A surface that mixes oily aromatic rings, exposed backbone and charged side chains poses a chemical problem: a binder must cover the rings while giving a partner to each polar group it takes away from water. Our target, an MbtH-like domain-containing protein from Actinomycetes, offers such a surface, and our binder is a helical minibinder of 93 residues.

Target sequence: MPFESCEDFVVVRNHEDQYSLWPTDLPMPQGWVKEPKNGSREDCLAYIEENWTDMRPRGLRQATTAPSAD

Starting binder: SRDGVEFIRKRAEELLEKYKNRPALRKGVEIFLDLLDKYGENVTISQIEETFREFYELVEENPEAFESKEGRRALSRIRVLYDLLLAVKAAEQ

The two are predicted to dock like this:
């Protein structure tokens, strides 16, 4: 199913607390799990904005300020 | 996955237009689009993560822009672009 024609998404999360939307009729990408939120793209984006703050993923936090520390 | 990357590019282009009069926010979107322009669907996880680091450096250098109400929303929407691209790449194995 092409991404562009999808009208129904689910919010997904990985173990590094990265959040995105995903077409509900596609197989889950490896390493990502469903959050309890489905809807339009805008519905899912609003959920993400509301529920997740500016927490960088653990791996990325290490790379940004202390490349080998943590 | 070609469709995923193209979908992501179109969403980023919408953000670029939305923030065209907000230089720091616009630059945040441009950093992401430059990644896609350079690598397209051949982009690697490592390249995505390196570019995300560059974006966060921009955020740290521009706190007044990104701490505003519009800036916090832009930050969230730009983060989703990176995370969706990571998910698309994960689906490709």
């Amino acid at each position: 199913m092409p991404f562009e024609s999808c009208e129904d998404f689910v919010v997904v999360r990985n173990h590094e607390d990265q959040y995105s939307l995903w077409p509900t009729d596609l197989p889950m990408p490896q390493g990502w799990v469903k959050e309890p939120k489905n809807g339009s793209r805008e519905d899912c984006l609003a959920y993400i904005e509301e529920n997740w703050t500016d927490m960088r993923p653990r791996g990325l936090r290490q790379a940004t300020t202390a490349p080998s520390a943590d | 996955s070609r469709d995923g990357v193209e979908f992501i590019r179109k969403r980023a282009e919408e953000l670029l237009e939305k923030y065209k009069n907000r230089p720091a926010l616009r630059k945040g979107v441009e950093i992401f689009l430059d990644l896609l322009d350079k690598y397209g669907e051949n982009v690697t996880i490592s390249q995505i993560e390196e570019t995300f680091r560059e974006f966060y450096e921009l955020v740290e250098e521009n706190p007044e822009a990104f701490e505003s109400k519009e800036g916090r929303r832009a930050l969230s929407r730009i983060r989703v672009l990176y995370d969706l691209l990571l998910a698309v790449k994960a689906a490709e194995q």

Every structure and outcome here is computed, so each verdict comes from a prediction and none from an assay.

The binder meets the target through its first, third and fifth helices. Each candidate makes changes to the working design, the best so far, and is compared with it. Because the changes come in groups, explanations are inferences.

## Candidate 1

Problem: Would you keep or drop a variant with Leu75Phe and Asp83Asn, both in the fifth helix?

Solution: Keep it; predicted binding improves. Phe75 reaches target Met55, where leucine had no steady contact. Asn83 preserves aspartate's hydrogen bond to the backbone of target Tyr19 and adds packing against Ser20 and Trp32. A larger nonpolar surface and a neutral amide, easier to bury than a charge, may both help. This becomes the working design.

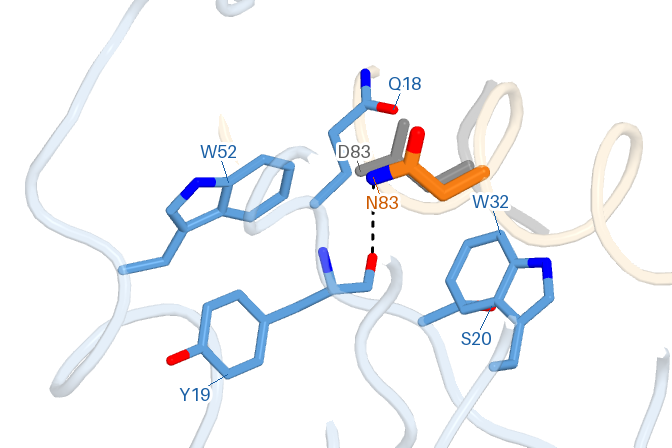
Asp83Asn, old side chain gray and new orange, beside target Gln18, Tyr19, Ser20, Trp32 and Trp52 in blue. The close-ups each come from a single predicted structure, whose polar contacts are dashed; only those that persist from model to model count as bonds in the text.

## Candidate 2

Problem: How do Phe52Tyr, Asn83Tyr and Leu86Met change binding?

Solution: They leave predicted binding about as it is. Tyr83 gives up the backbone bond to target Tyr19 but hydrogen-bonds to Gln18 and meets Trp52. Binder Tyr52 picks up target Leu60, while Met86 finds no steady partner. Gains and losses may cancel, and the working design stays.

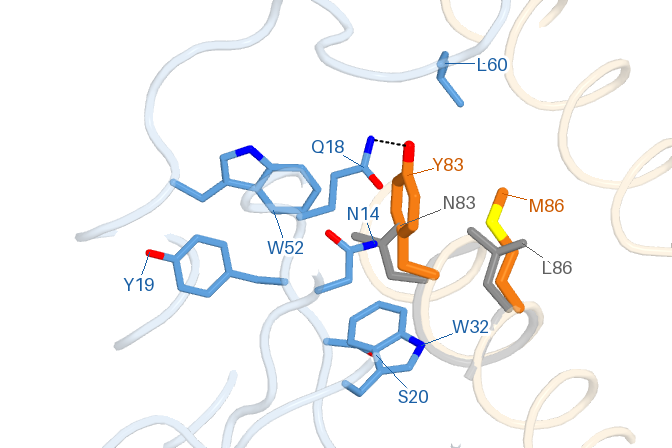
Asn83Tyr and Leu86Met near target Gln18, Tyr19, Trp32 and Trp52.

## Candidate 3

Problem: Would Glu14Leu and Arg73Lys strengthen the binder's grip?

Solution: No, the predicted grip weakens. Binder Arg73 forms a salt bridge with target Glu49, which lysine only grazes. Leu14 loses glutamate's faint contact with target Arg41. Charge alone may not suffice at 73: arginine reaches farther and has a broader hydrogen-bonding head.

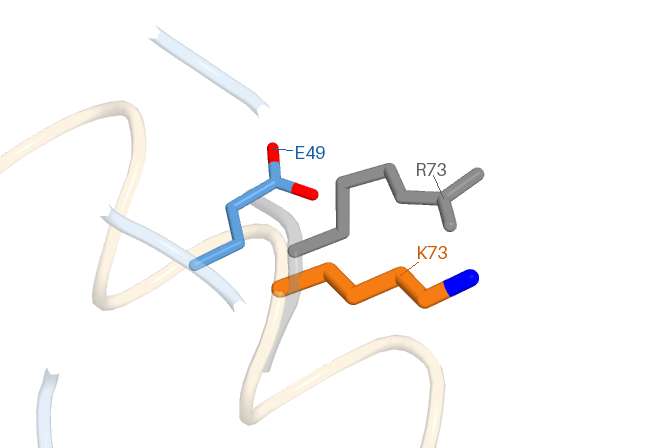
Arg73Lys beside target Glu49.

## Candidate 4

Problem: Relative to the working design, do Arg73Ile and Ala87Val give a tighter or a looser binder?

Solution: Looser, by prediction. Isoleucine cannot form the salt bridge to target Glu49, although binder Arg77 takes up that partner. Val87 adds target Pro29 to alanine's contacts with Trp22 and Trp32, but binder Asn83 loses some packing, so the extra bulk may displace a neighbor.

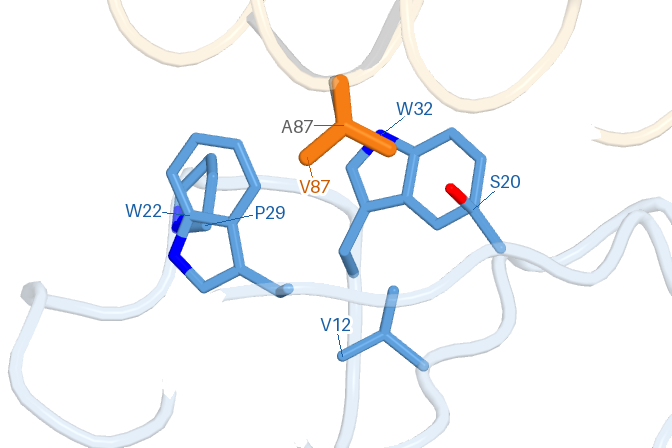
Ala87Val among target Trp22, Pro29 and Trp32.

## Candidate 5

Problem: True or false: Phe7Ile with Ala90Val strengthens binding.

Solution: False; predicted binding is far weaker. Phe7, in the first helix, lies against target Phe3 and Glu4, while Ala90 skims Pro29, Gln30 and Trp32. Losing the flat ring could matter, but the candidate has no reliable placement, so its contacts cannot tell us.

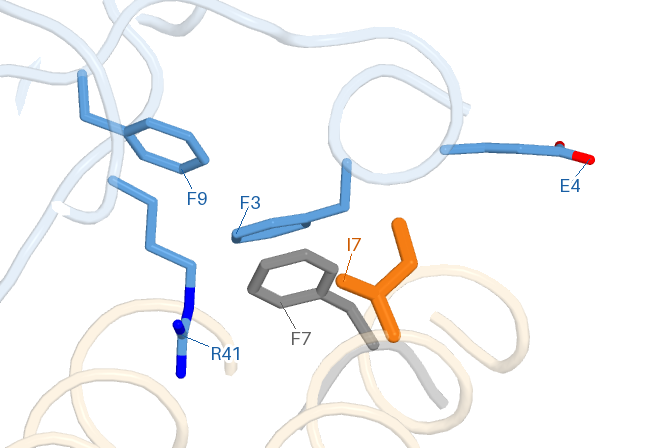
Phe7Ile near target Phe3, Glu4, Phe9 and Arg41.

## Candidate 6

Problem: Keep or drop a variant with Lys10Tyr, Arg73Gln and Leu86Tyr?

Solution: Drop it; predicted binding suffers badly. Neither tyrosine finds a firm contact at these marginal positions, and neutral Gln73 gives up the salt bridge to target Glu49. Binder Asp3 also slips off target Phe3. The new rings appear to offer nothing in return.

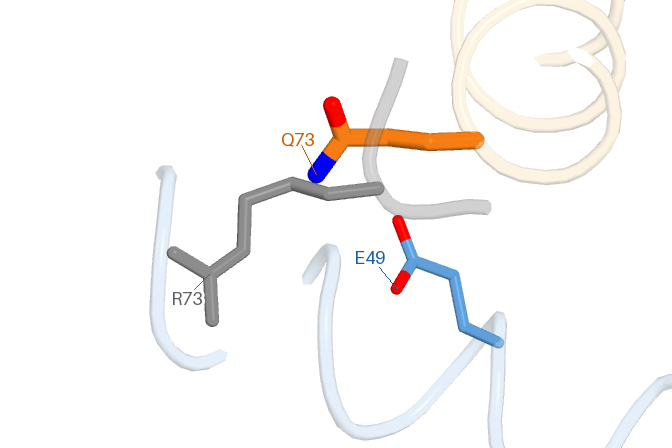
Arg73Gln beside target Glu49.

## Candidate 7

Problem: What do Arg77Leu, Asn83Lys and Ala91Trp do to binding?

Solution: They sharply erode predicted binding. Leucine removes the charge that pairs with target Glu42, lysine replaces the amide bonded to target Tyr19, and tryptophan puts bulk where alanine meets target Trp22 and Pro29. Any could hurt, but the modelled complex is too uncertain to say which.

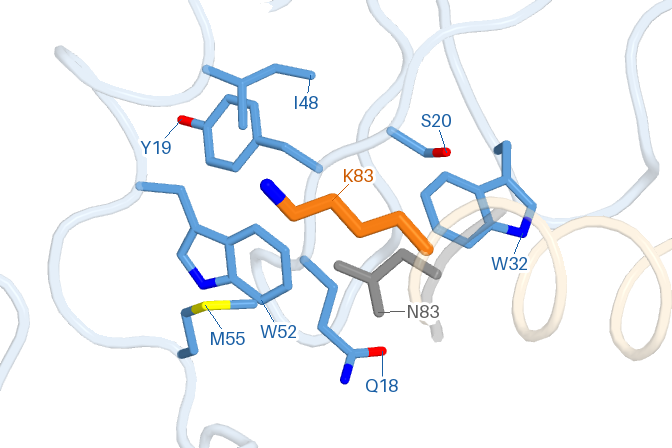
Asn83Lys near target Gln18, Tyr19, Ser20, Trp32 and Trp52.

## Candidate 8

Problem: Would Phe7Thr, Arg11Ser and Arg79Glu tighten the grip?

Solution: No, the predicted grip is much weaker. Thr7 still touches target Phe3 but loses Glu4, and Ser11 gives up arginine's salt bridge to that same glutamate. Glu79 stays against target Trp52 but cannot donate arginine's hydrogen bond to the Asp54 backbone. Two separate patches seem to loosen together.

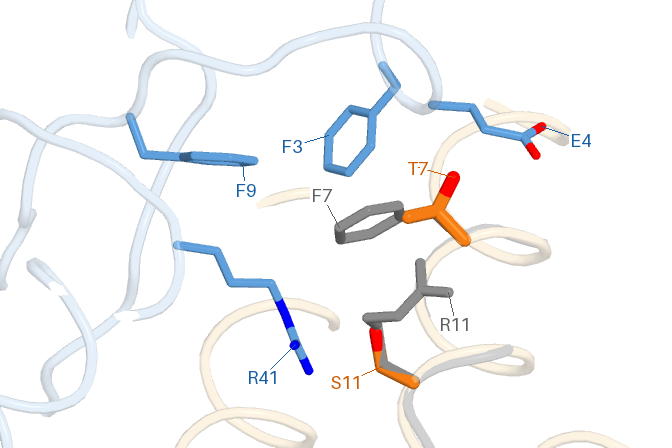
Phe7Thr and Arg11Ser near target Phe3, Glu4, Phe9 and Arg41.

## Candidate 9

Problem: Is a variant with Arg77Lys and Leu84Gln tighter or looser than the working design?

Solution: Far looser, in the prediction. Lys77 fails to hold arginine's salt bridge with target Glu42. Gln84 retains the main-chain hydrogen bond to target Ser20 and the contact with Leu21, but leaves Trp22. A flexible amide is probably poor cover for that ring.

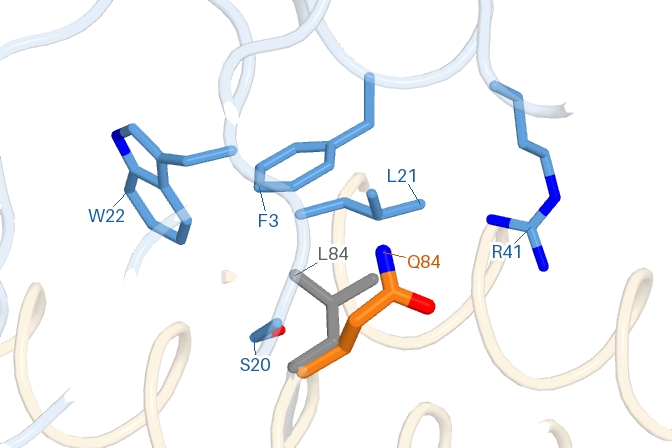
Leu84Gln beside target Ser20, Leu21 and Trp22.

## Candidate 10

Problem: True or false: Tyr56Met, Val80Trp and Leu84His strengthen binding.

Solution: False; predicted binding gets weaker. Met56, in the third helix, loses tyrosine's backbone bond to target Met55 and its packing along Met55, Arg56, Pro57 and Leu60. Trp80 gains a hydrogen bond to target Ser20 but leaves Ile48. His84 reaches target Phe3 and keeps Trp22, though it loses Leu21. The losses may mask a useful change.

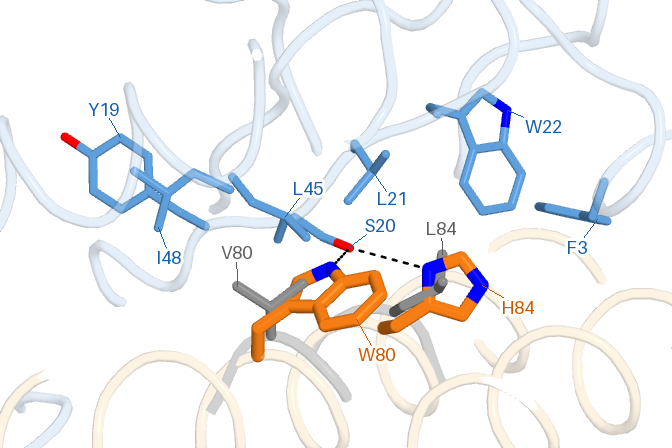
Val80Trp and Leu84His among target Phe3, Ser20, Leu21, Trp22, Leu45 and Ile48.

## Candidate 11

Problem: Would you keep a variant with Glu14Trp, Ser76His and Arg79Val?

Solution: Drop it; predicted binding falls steeply. Histidine could crowd the spot where serine meets target Glu49, valine cannot supply arginine's bond to the target Asp54 backbone, and tryptophan removes a negative charge near target Arg41. With no dependable pose, these remain guesses.

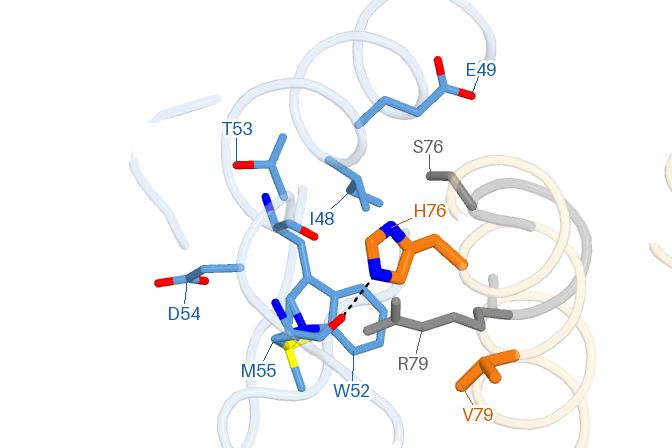
Ser76His and Arg79Val near target Glu49, Trp52, Asp54 and Met55.

## Candidate 12

Problem: Briefly, how do Asp3Val and Ala90Ile affect binding?

Solution: They erode predicted binding. Binder Asp3 rests on the target's first residues and hydrogen-bonds to the Phe3 backbone; valine holds none of this. Ile90 gains packing on target Gln30, apparently too little to compensate, and binder Arg11 loses its bridge to target Glu4.

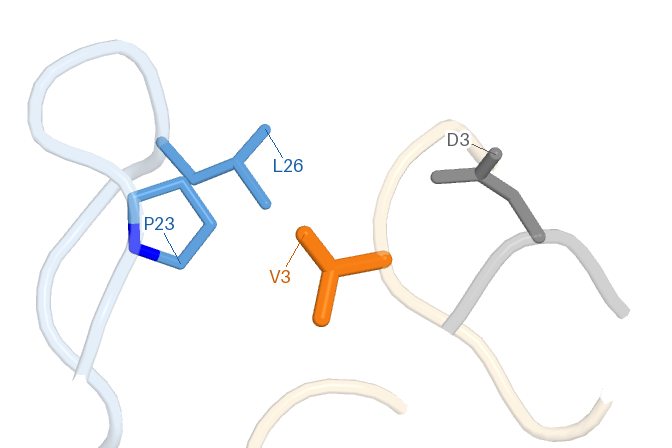
Asp3Val near target Pro23 and Leu26, with the old binder overlaid on the new pose.

## Candidate 13

Problem: Would Phe7Tyr, Asn83Ala and Leu84His strengthen the grip?

Solution: Yes, the predicted grip is far stronger. Tyr7 keeps phenylalanine's packing on target Phe3 and Glu4 and adds a hydrogen bond to Arg41. His84 keeps leucine's contacts, reaches target Phe3 and hydrogen-bonds to the Leu21 backbone. Ala83 trades asparagine's contacts for packing on target Trp52.

Both new rings can cover nonpolar surface while satisfying a polar group, which plausibly suits this mixed site. His84 also appears in the weaker candidate 10, so its neighbors may matter, and no single change earns the credit. This becomes the working design.

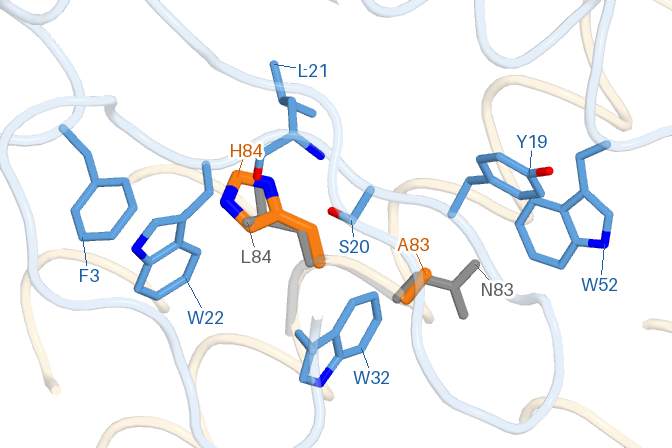
Asn83Ala and Leu84His among target Phe3, Ser20, Leu21, Trp22 and Trp52.

## Candidate 14

Problem: Against this working design, do Asp3Glu, Tyr56Glu and Ala90Glu give a tighter or a looser binder?

Solution: Much looser, as modelled. Glu3 preserves aspartate's contacts, and Glu90 gains a hydrogen bond to target Trp32. Glu56, however, only brushes target Arg56, on which tyrosine packs. Opposite charge seems no substitute for the ring, and the added negative charge may sit poorly against a target that is acidic overall.

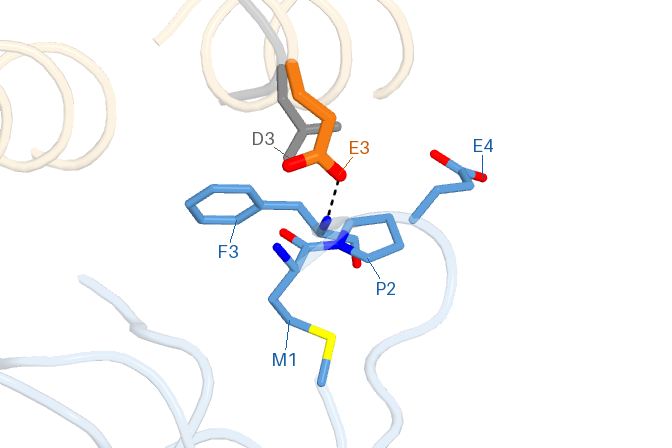
Asp3Glu beside target Met1, Pro2, Phe3 and Glu4.

## Candidate 15

Problem: True or false: Glu6Met with Arg79Met strengthens binding.

Solution: False; predicted binding is far weaker. Position 6 has no steady target contact either way. Met79 packs on target Trp52 and Met55 but loses arginine's hydrogen bonds to the Trp52 and Asp54 backbone, and binder Arg77 switches from target Glu42 to Glu49. Those backbone carbonyls probably need a donor.

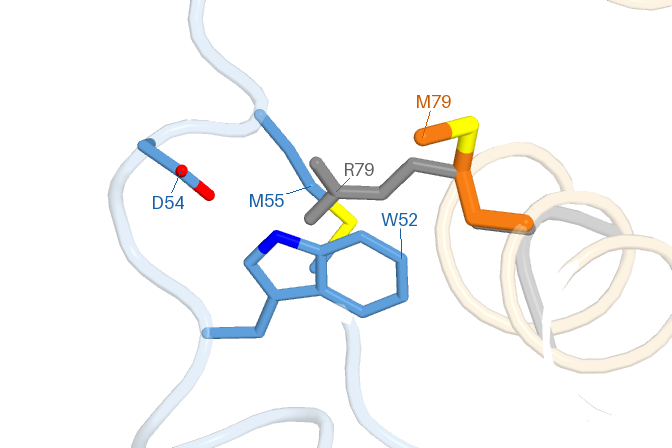
Arg79Met beside target Trp52, Asp54 and Met55.

## Candidate 16

Problem: Keep or drop a variant with Tyr7Ile, Glu60Gln and Arg77Phe?

Solution: Drop it; predicted binding suffers greatly. Ile7 packs on target Phe3 and Glu4 but cannot hydrogen-bond to Arg41. Gln60 loses glutamate's hold on target Arg58 and Gly59, and Phe77 loses arginine's on Glu42 and Leu45. The binder shifts, perhaps because several polar anchors go at once.

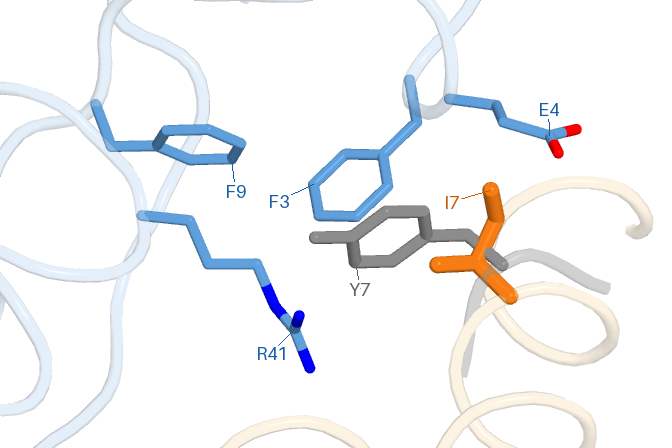
Tyr7Ile near target Phe3, Glu4, Phe9 and Arg41.

## Candidate 17

Problem: How do Tyr7Ile, Tyr56Glu and Ser76Asn change binding?

Solution: They erode predicted binding. Asn76 meets target Glu49 as serine does, but Ile7 and Glu56 keep no steady contacts. The pose moves, and binder Asp3 leaves target Pro2 and Phe3. The two tyrosines may help fix the binder's orientation.

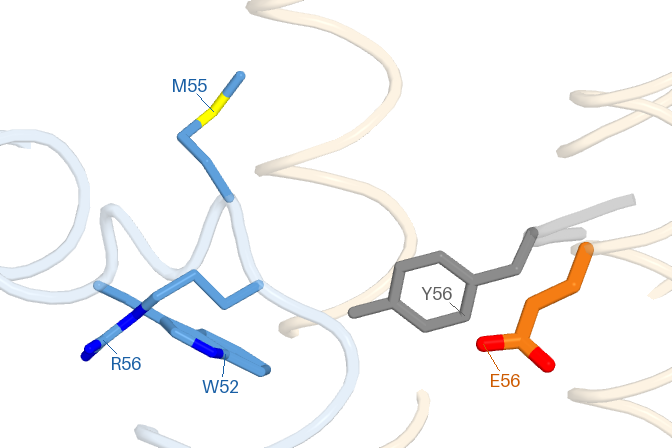
Tyr56Glu near target Trp52, Met55 and Arg56.

## Candidate 18

Problem: Would Arg53Met, Arg79Trp and His84Ile give a stronger grip?

Solution: No, the predicted grip weakens greatly. Met53 touches target Leu60 as arginine does. Trp79 packs on target Gln18 and Trp52 but loses arginine's backbone bonds. Ile84 keeps target Phe3 and Leu21 while losing Trp22 and the hydrogen bonds to Ser20 and Leu21. Nonpolar contact apparently cannot replace these polar pairings.

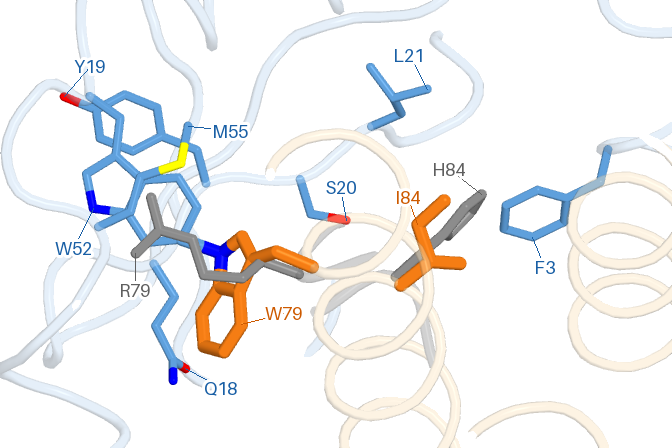
His84Ile and Arg79Trp among target Phe3, Gln18, Ser20, Leu21 and Trp52.

## What the target wants

The best design is candidate 13, which differs from the start by Phe7Tyr, Leu75Phe, Asp83Ala and Leu84His. Its predicted binding is far better than the starting binder's, and its interface is modelled with confidence.

Final binder: SRDGVEYIRKRAEELLEKYKNRPALRKGVEIFLDLLDKYGENVTISQIEETFREFYELVEENPEAFESKEGRRAFSRIRVLYAHLLAVKAAEQ

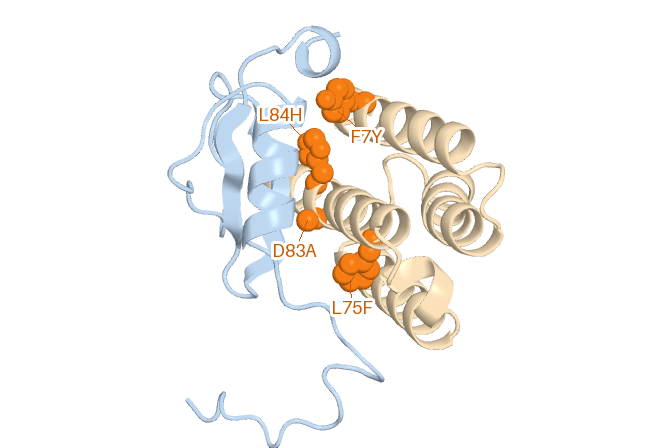
The final complex, target pale blue and binder pale orange, with side chains that differ from the start as orange spheres.

The predictions favor a fifth helix that carries most of the interface. They favor arginine at binder positions 73 and 77, paired with target Glu49 and Glu42, and at 79, donating hydrogen bonds to the target backbone at Trp52 and Asp54. Phe75 covers target Met55, and Val80 fits against Leu45 and Ile48. Binder position 83 tolerates several neutral residues, with alanine beside His84 the best pairing seen; that histidine combines aromatic packing with a backbone hydrogen bond. Small side chains remain at 76, 87, 90 and 91.

On the flanks, the predictions favor binder Asp3, Tyr7 and Arg11 around target Phe3, Glu4 and Arg41, and binder Tyr56 and Glu60 along the target loop from Arg56 to Gly59.

They disfavor replacing those arginines, even with lysine at 73 or 77, removing the rings at 7 and 56, and trading hydrogen bonds for nonpolar bulk. Since no change is tested alone, these preferences rest on patterns across the candidates.